# Fitting a nanobody to a SpoIIAA-like protein

A phenylalanine on a loop of the SpoIIAA-like protein from Flavobacteriaceae offered a binder both an aromatic ring to lean against and a backbone to hydrogen-bond with. The starting design, a 121-residue nanobody, was modelled against both.

Target sequence: MKTLSPRKTISLKFATLYIYENYAVSSINEGVVFDTQELEQFQEVFAIYFPNKPFGLIADRENDYTVNPVCYAANNEIKNLVGMAVLCYTEANYETAKFTKPFFNKPLEGFFSFEECITWIKHLLPQ

Starting nanobody: QVQLVESGGGLVQAGGSLRLSCAASGFTLSDYRTYWYRQAPGKEREWVAAIINSGGSTRYADSVKGRFTISRDNAKNTVYLQMNSLKPEDTAVYYCNVEKFRSGPPYEIYWGQGTQVTVSA

Predicted complex (target, then binder):
């Protein structure tokens, strides 16, 4: 069995963030409306664990949640975020990622495999 | 102890067919998302085919669409890759990979040891 364990797990009111060396996984709670207030809390966590260090984000879409579209444009404020991989569970997740992509000013791609998410993120990171 | 064991690789002439098997032991394969990957000499490992457990939907890399078919036999705890119209560029080690669905990491991920497929001109 090959299990990927995070270095740190951060529990927020609306989500759990799993911190690895150069990427994070987000698991947003069922039914959450992710808006700018939620984004600010993510930004605070990333500033603590990735200070001046390039990192990628893997958005785990197992739970159904809604993201206010302004949050995708606001991700440009996270200067050291290299891109977002969306871990898709359904074709609807994948199609949503495709339609979201133009609003995100950094690379964004949907995948059905966690291993693909990791590989893709690693290609975006500096050596 | 959990294992994935690939079999069915070999040498085949271009235009031929092979069927790869991936037998799972120590866990129930239908609880997992199932993938085939391949790695040619000097190249990065690439995804080939998947069964996502949302209704058993299948997905394929563009390079193999229409030629390869992934399937699963739950009674035998085995996933298959039927490879038809094989080309020399399909030459690679083929790997079985599974991921267990759950709410966030750590995920359970298993890899097989791989089986060699060689397609001669």
């Amino acid at each position: 069995m090959k299990t990927l364990s995070p270095r740190k797990t951060i529990s927020l009111k609306f989500a759990t963030l799993y911190i690895y060396e150069n990427y994070a996984v987000s698991s947003i709670n069922e039914g959450v409306v992710f808006d700018t207030q939620e984004l600010e809390q993510f930004q605070e966590v990333f500033a603590i664990y990735f200070p001046n260090k390039p990192f990628g984000l893997i958005a785990d879409r197992e739970n159904d949640y809604t993201v206010n579209p302004v949050c995708y444009a606001a991700n440009n404020e996270i200067k050291n975020l290299v891109g977002m991989a969306v871990l898709c569970y359904t074709e609807a997740n994948y199609e949503t990622a495709k339609f979201t992509k133009p609003f995100f000013n950094k690379p964004l791609e949907g995948f059905f495999s966690f291993e693909e998410c990791i590989t893709w993120i690693k290609h975006l990171l500096p050596q | 102890q959990v294992q994935l064991v690939e079999s069915g690789g070999g040498l085949v002439q271009a235009g031929g067919s092979l069927r790869l098997s991936c037998a799972a032991s120590g866990f129930t394969l239908s609880d997992y998302r199932t993938y085939w990957y391949r790695q040619a000499p000097g190249k990065e490992r690439e995804w080939v085919a998947a069964i996502i457990n949302s209704g058993g939907s299948t997905r394929y890399a563009d390079s193999v669409k229409g030629r390869f078919t992934i399937s699963r036999d739950n009674a035998k705890n085995t996933v298959y890759l039927q490879m038809n119209s094989l080309k020399p560029e399909d030459t690679a080690v083929y790997y079985c990979n599974v991921e267990k669905f759950r709410s966030g990491p750590p995920y359970e991920i298993y890899w097989g040891q791989g089986t060699q497929v060689t397609v001669s001109a």

Residues are numbered sequentially along each chain, without an antibody numbering scheme. Nothing was tested at the bench: all structures and effects on binding were computed. Each variant was made from the baseline, the best design up to that point, and compared with it. All mutations were in the nanobody.

## 1. E99→Y

E99→Y rendered the nanobody far less potent in its predicted binding. In CDR3, E99 had hydrogen-bonded to target S113 and to the backbone of target F114 and E115. With tyrosine, no reliable pose emerged. A bulky ring probably could not replace a carboxylate accepting backbone hydrogen bonds, and the starting design remained the baseline.

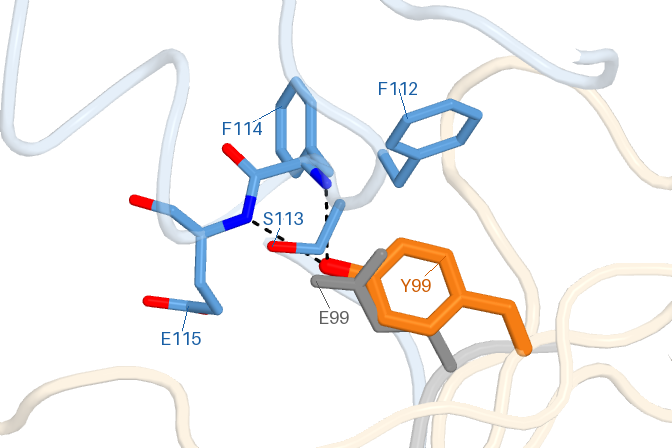
E99→Y beside target F112, S113, F114 and E115, with the old side chain gray, the new one orange and target residues blue. Dashes in these pictures mark polar contacts in a single prediction; a bond that most other predictions lack is treated as absent in the text.

## 2. T34→S and F101→L

The takeaway for T34→S with F101→L was that predicted binding improved. Position 34 in CDR1 made no lasting target contact in either form. In CDR3, F101 had rested against target Y89, whereas leucine reached both L87 and Y89. A branched aliphatic side chain may have suited this hydrophobic patch better, although neither mutation was tested alone. Both entered the baseline.

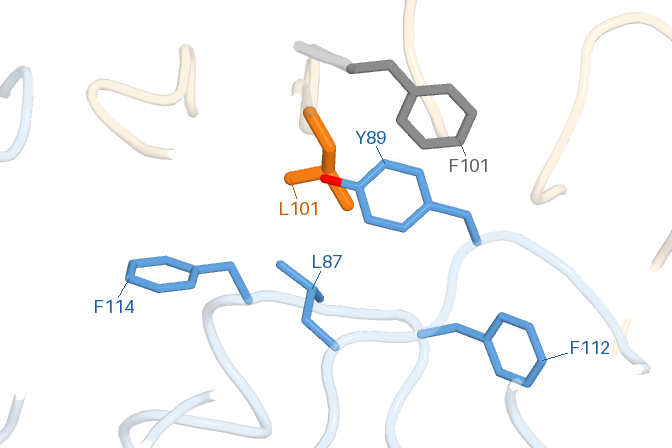
F101→L near target L87, Y89, F112 and F114.

## 3. L101→Q

The model estimated that L101→Q diminished binding. Glutamine stayed against target Y89 and added a hydrogen bond to it, but lost leucine's contact with target L87. The new polar bond apparently did not repay the lost hydrophobic packing, so leucine was kept.

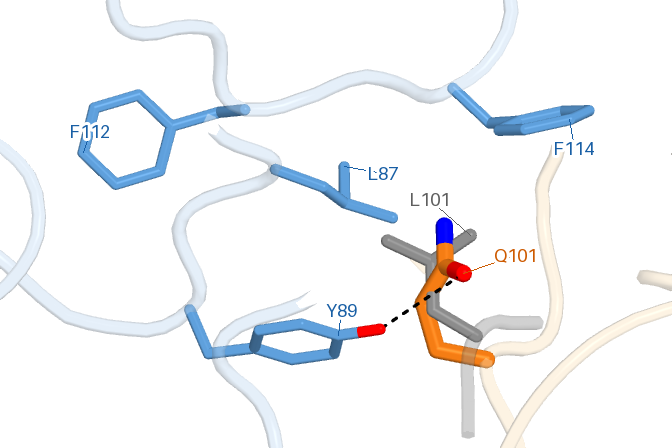
L101→Q near target L87, Y89, F112 and F114.

## 4. I52→V and R59→A

Together, I52→V and R59→A made the nanobody a far weaker binder in the prediction. Both CDR2 positions still touched target F112, and valine also reached target Y89, but alanine could not keep arginine's salt bridge to target E91. Framework E44 also lost its hydrogen bond to target H123. The missing charge pair was a plausible cause, though the mutations were not separated. Neither was kept.

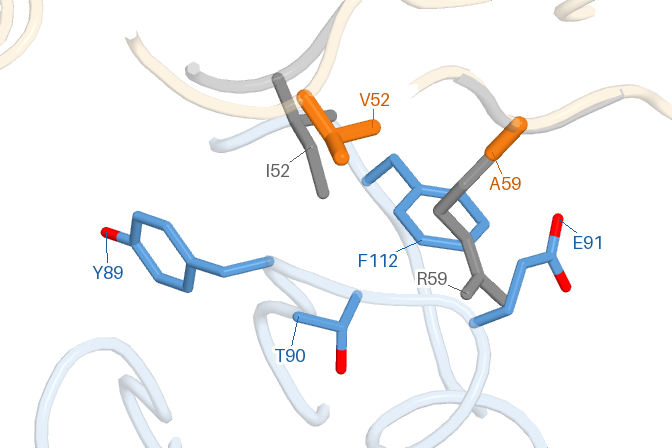
I52→V and R59→A near target Y89, E91 and F112, with the old binder laid onto the new pose.

## 5. Y35→R

For Y35→R, the result was that computed binding deteriorated sharply. Y35 in CDR1 had hydrogen-bonded to the backbone of target F112 while lying against target S113. The arginine variant could not be placed on the target with confidence. Arginine also donates hydrogen bonds, but perhaps lacked the rigid shape that positioned tyrosine's hydroxyl. The baseline stood.

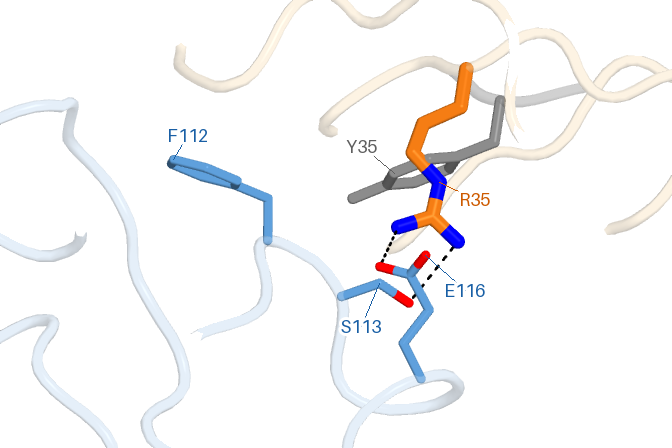
Y35→R beside target F112, S113 and E116.

## 6. E99→Y and G104→T

By the model's estimate, E99→Y with G104→T greatly diminished binding. In the baseline, E99 had bonded to the target's S113–E115 stretch, and the backbone of G104, also in CDR3, to target D60. The variant had no dependable pose. Because E99→Y alone had done the same, little could be learned about threonine. Both mutations were dropped.

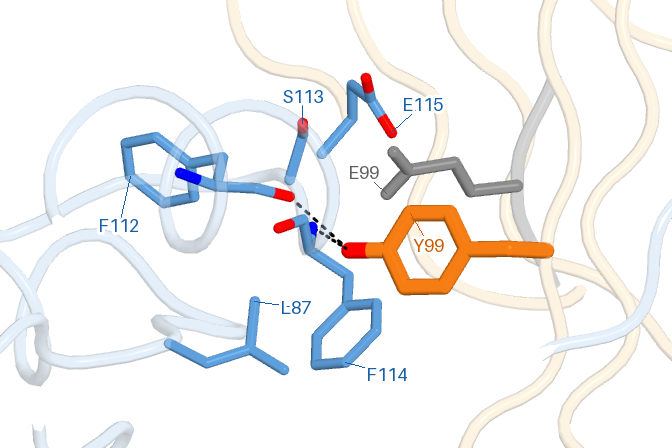
E99→Y near target L87, F112, S113, F114 and E115.

## 7. R33→V

R33→V left the nanobody less potent in its modelled binding. R33 in CDR1 had hydrogen-bonded to the backbone of target C88 and F112 and lain against target Y89. Valine, short and nonpolar, held no persistent contact. CDR3 gained backbone bonds to target M1 and T3 while losing others to Y89 and D60. Arginine's reach and hydrogen-bond donors were probably missed, and it stayed.

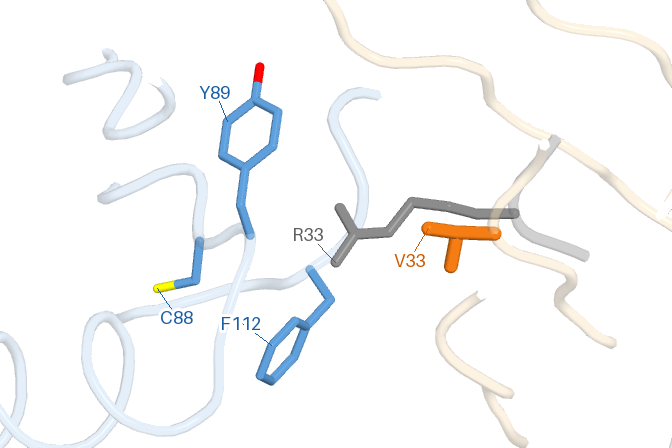
R33→V near target C88, Y89 and F112.

## 8. L101→Y and Y107→R

The verdict on L101→Y with Y107→R was a steep fall in predicted binding. Tyrosine at 101 only grazed target E62 and Y89, giving up leucine's packing. In CDR3, Y107 had hydrogen-bonded to target D60 and nestled against L87 and F114. Arginine formed a salt bridge with D60, kept F114 and gained a backbone bond to target L4. Neither position now packed against L87, which may have mattered, but the blame could not be divided. The baseline was unchanged.

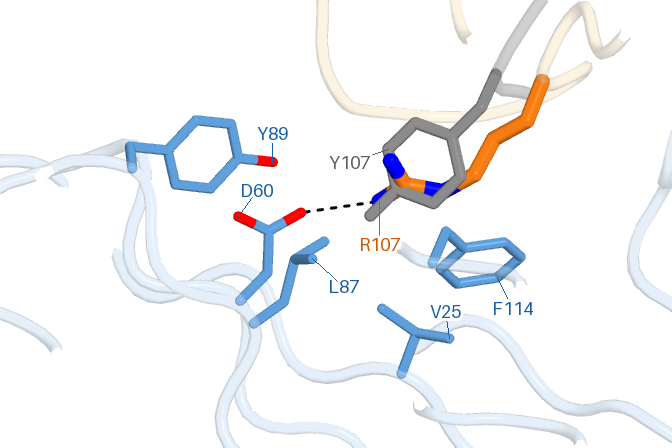
Y107→R among target V25, D60, L87, Y89 and F114.

## 9. Y107→F

The model indicated that Y107→F reduced binding severely. Removing the hydroxyl eliminated the hydrogen bond to target D60. The ring kept target F114 but left L87, and despite a new backbone bond to target L4, nanobody L101 lost its packing too. Tyrosine probably anchored the loop by combining a polar tip with a hydrophobic ring, and it was retained.

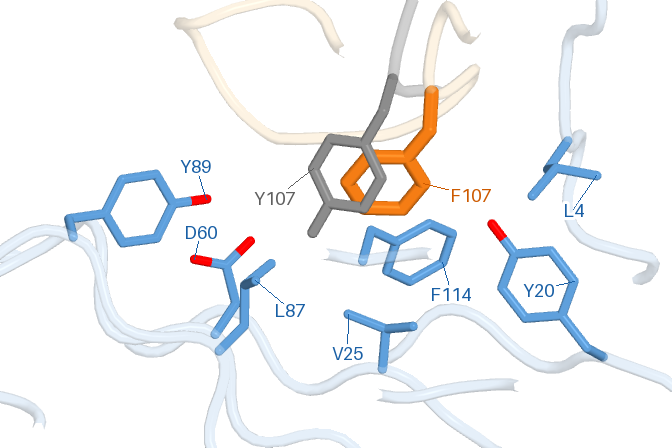
Y107→F among target L4, D60, L87, Y89 and F114.

## 10. R33→Y

R33→Y rendered the nanobody much less potent at binding, as computed. Tyrosine merely brushed target Y89 and F112 and made neither of arginine's backbone hydrogen bonds. Read alongside valine, this suggested that the position needed a flexible hydrogen-bond donor, for which bulk was no substitute. R33 remained.

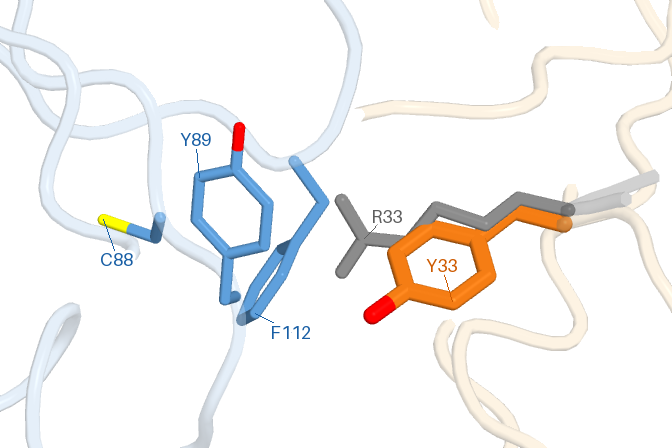
R33→Y near target C88, Y89 and F112.

## 11. I109→V

The takeaway for I109→V was that modelled binding deteriorated. In CDR3, I109 had touched target F114 and E115. Valine kept E115 and exchanged F114 for target T3, while its backbone bonded to that of target M1. Nanobody E99 also lay near the like charge of E115, a possible penalty, though the contacts gave no firm explanation. The mutation was discarded.

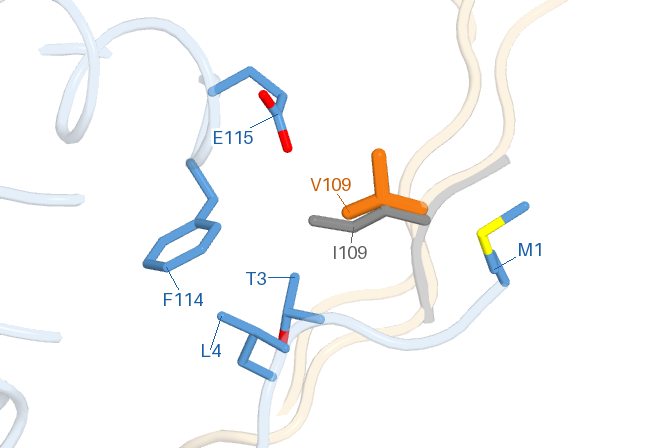
I109→V near target M1, T3, F114 and E115.

## 12. G104→K and Y110→G

The model estimated that G104→K with Y110→G weakened binding. Lysine formed a salt bridge with target E62 in place of glycine's backbone bond to D60. At CDR3 position 110, glycine scarcely met target M1, which tyrosine had covered, and nanobody V2, Y32 and V98 contacted it instead. L101 also lost target L87. Either mutation could have unsettled the loop, and neither was carried forward.

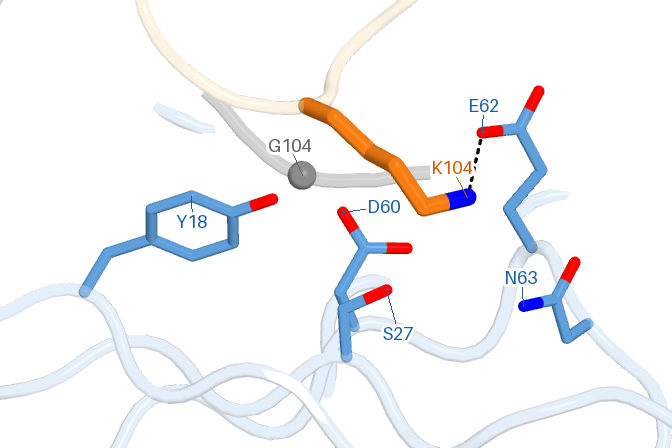
G104→K near target Y18, S27, D60, E62 and N63.

## 13. P105→S

P105→S made the nanobody far less potent in the prediction. This CDR3 proline had sat against target Y18, Y20 and V25, whereas serine touched only Y18. Framework contacts with target H123 and E116 also disappeared, though new ones formed elsewhere with L4 and E115. Proline likely supplied both a nonpolar surface and a stiff turn, and it stayed.

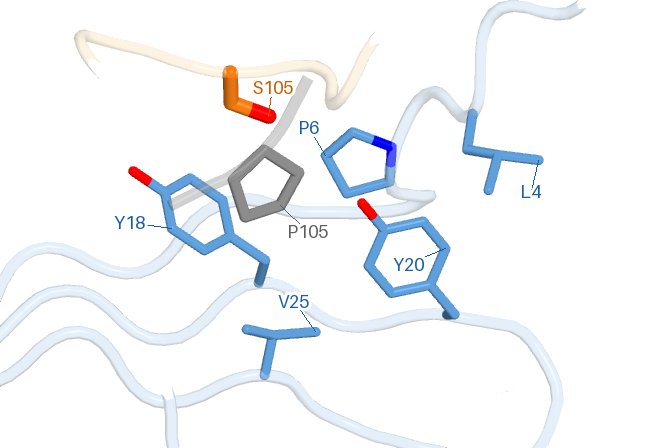
P105→S near target Y18, Y20 and V25.

## 14. S103→G

For S103→G, the upshot was that predicted binding improved. In the baseline, this CDR3 serine had hydrogen-bonded to target S27 and N63 and touched E62. Glycine kept only the backbone bond to E62, and nanobody R102 and G104 lost their backbone bonds to target Y89 and D60. The contacts did not explain the gain, although glycine may have eased strain in the turn. This variant became the baseline.

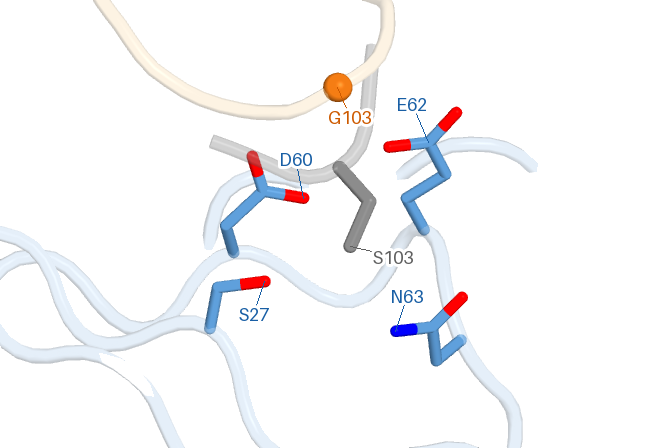
S103→G near target S27, D60, E62 and N63.

## 15. I109→S

The model estimated that I109→S boosted binding. Serine gave up isoleucine's contacts with target F114 and E115 and formed a backbone bond with target M1. Valine had made that bond too, so it was unlikely to explain the gain alone. Here, however, framework R45 formed a salt bridge with E115 and Y37 packed against it, suggesting that a small polar residue let the framework approach. The mutation was kept.

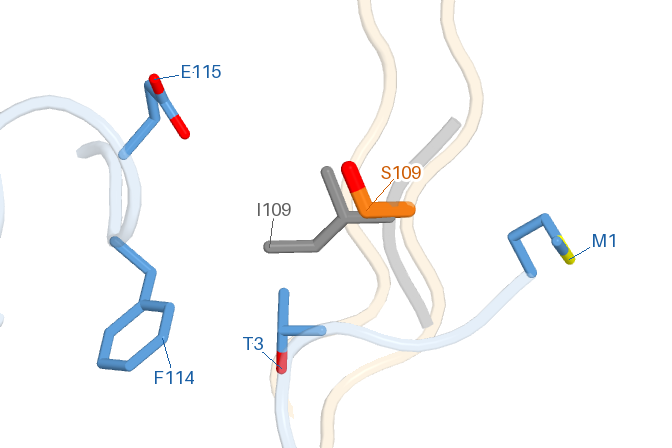
I109→S near target M1, T3, F114 and E115.

## What the target favored

The best design carried T34→S, F101→L, S103→G and I109→S. It had a confidently modelled interface and was predicted to bind far better than the start.

Final nanobody: QVQLVESGGGLVQAGGSLRLSCAASGFTLSDYRSYWYRQAPGKEREWVAAIINSGGSTRYADSVKGRFTISRDNAKNTVYLQMNSLKPEDTAVYYCNVEKLRGGPPYESYWGQGTQVTVSA

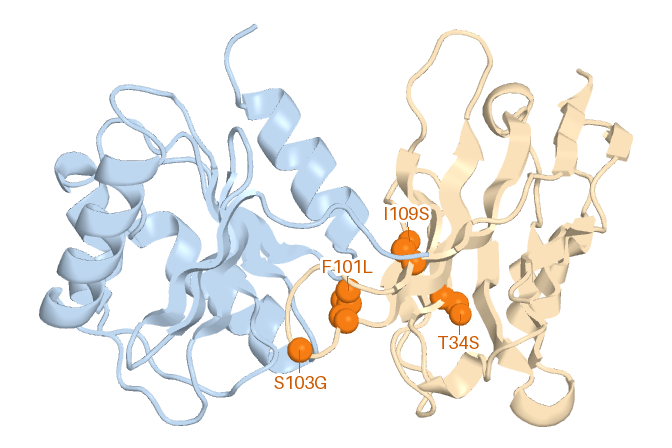
The final complex, with the target pale blue, the nanobody pale orange and side chains that differ from the start as orange spheres.

The predictions favored precise hydrogen bonding to the target's F112–E115 backbone, supplied by nanobody R33, Y35 and E99. Nearby, they favored leucine at 101 against target L87 and Y89, tyrosine at 107 linking target D60 with L87 and F114, and proline at 105 against target Y18 and V25. Arginine at 59, paired with target E91, also appeared worth keeping, although it was never changed alone. Smaller residues were preferred at two CDR3 positions, glycine at 103 and serine at 109, but valine at 109 showed that trimming alone was insufficient.

The predictions argued against tyrosine at 33 or 99, valine at 33, arginine at 35, removing the hydroxyl at 107, and trading nonpolar packing at 101 or 105 for small or flexible polar groups. A new salt bridge or hydrogen bond did not guarantee better predicted binding when existing contacts were lost along the way.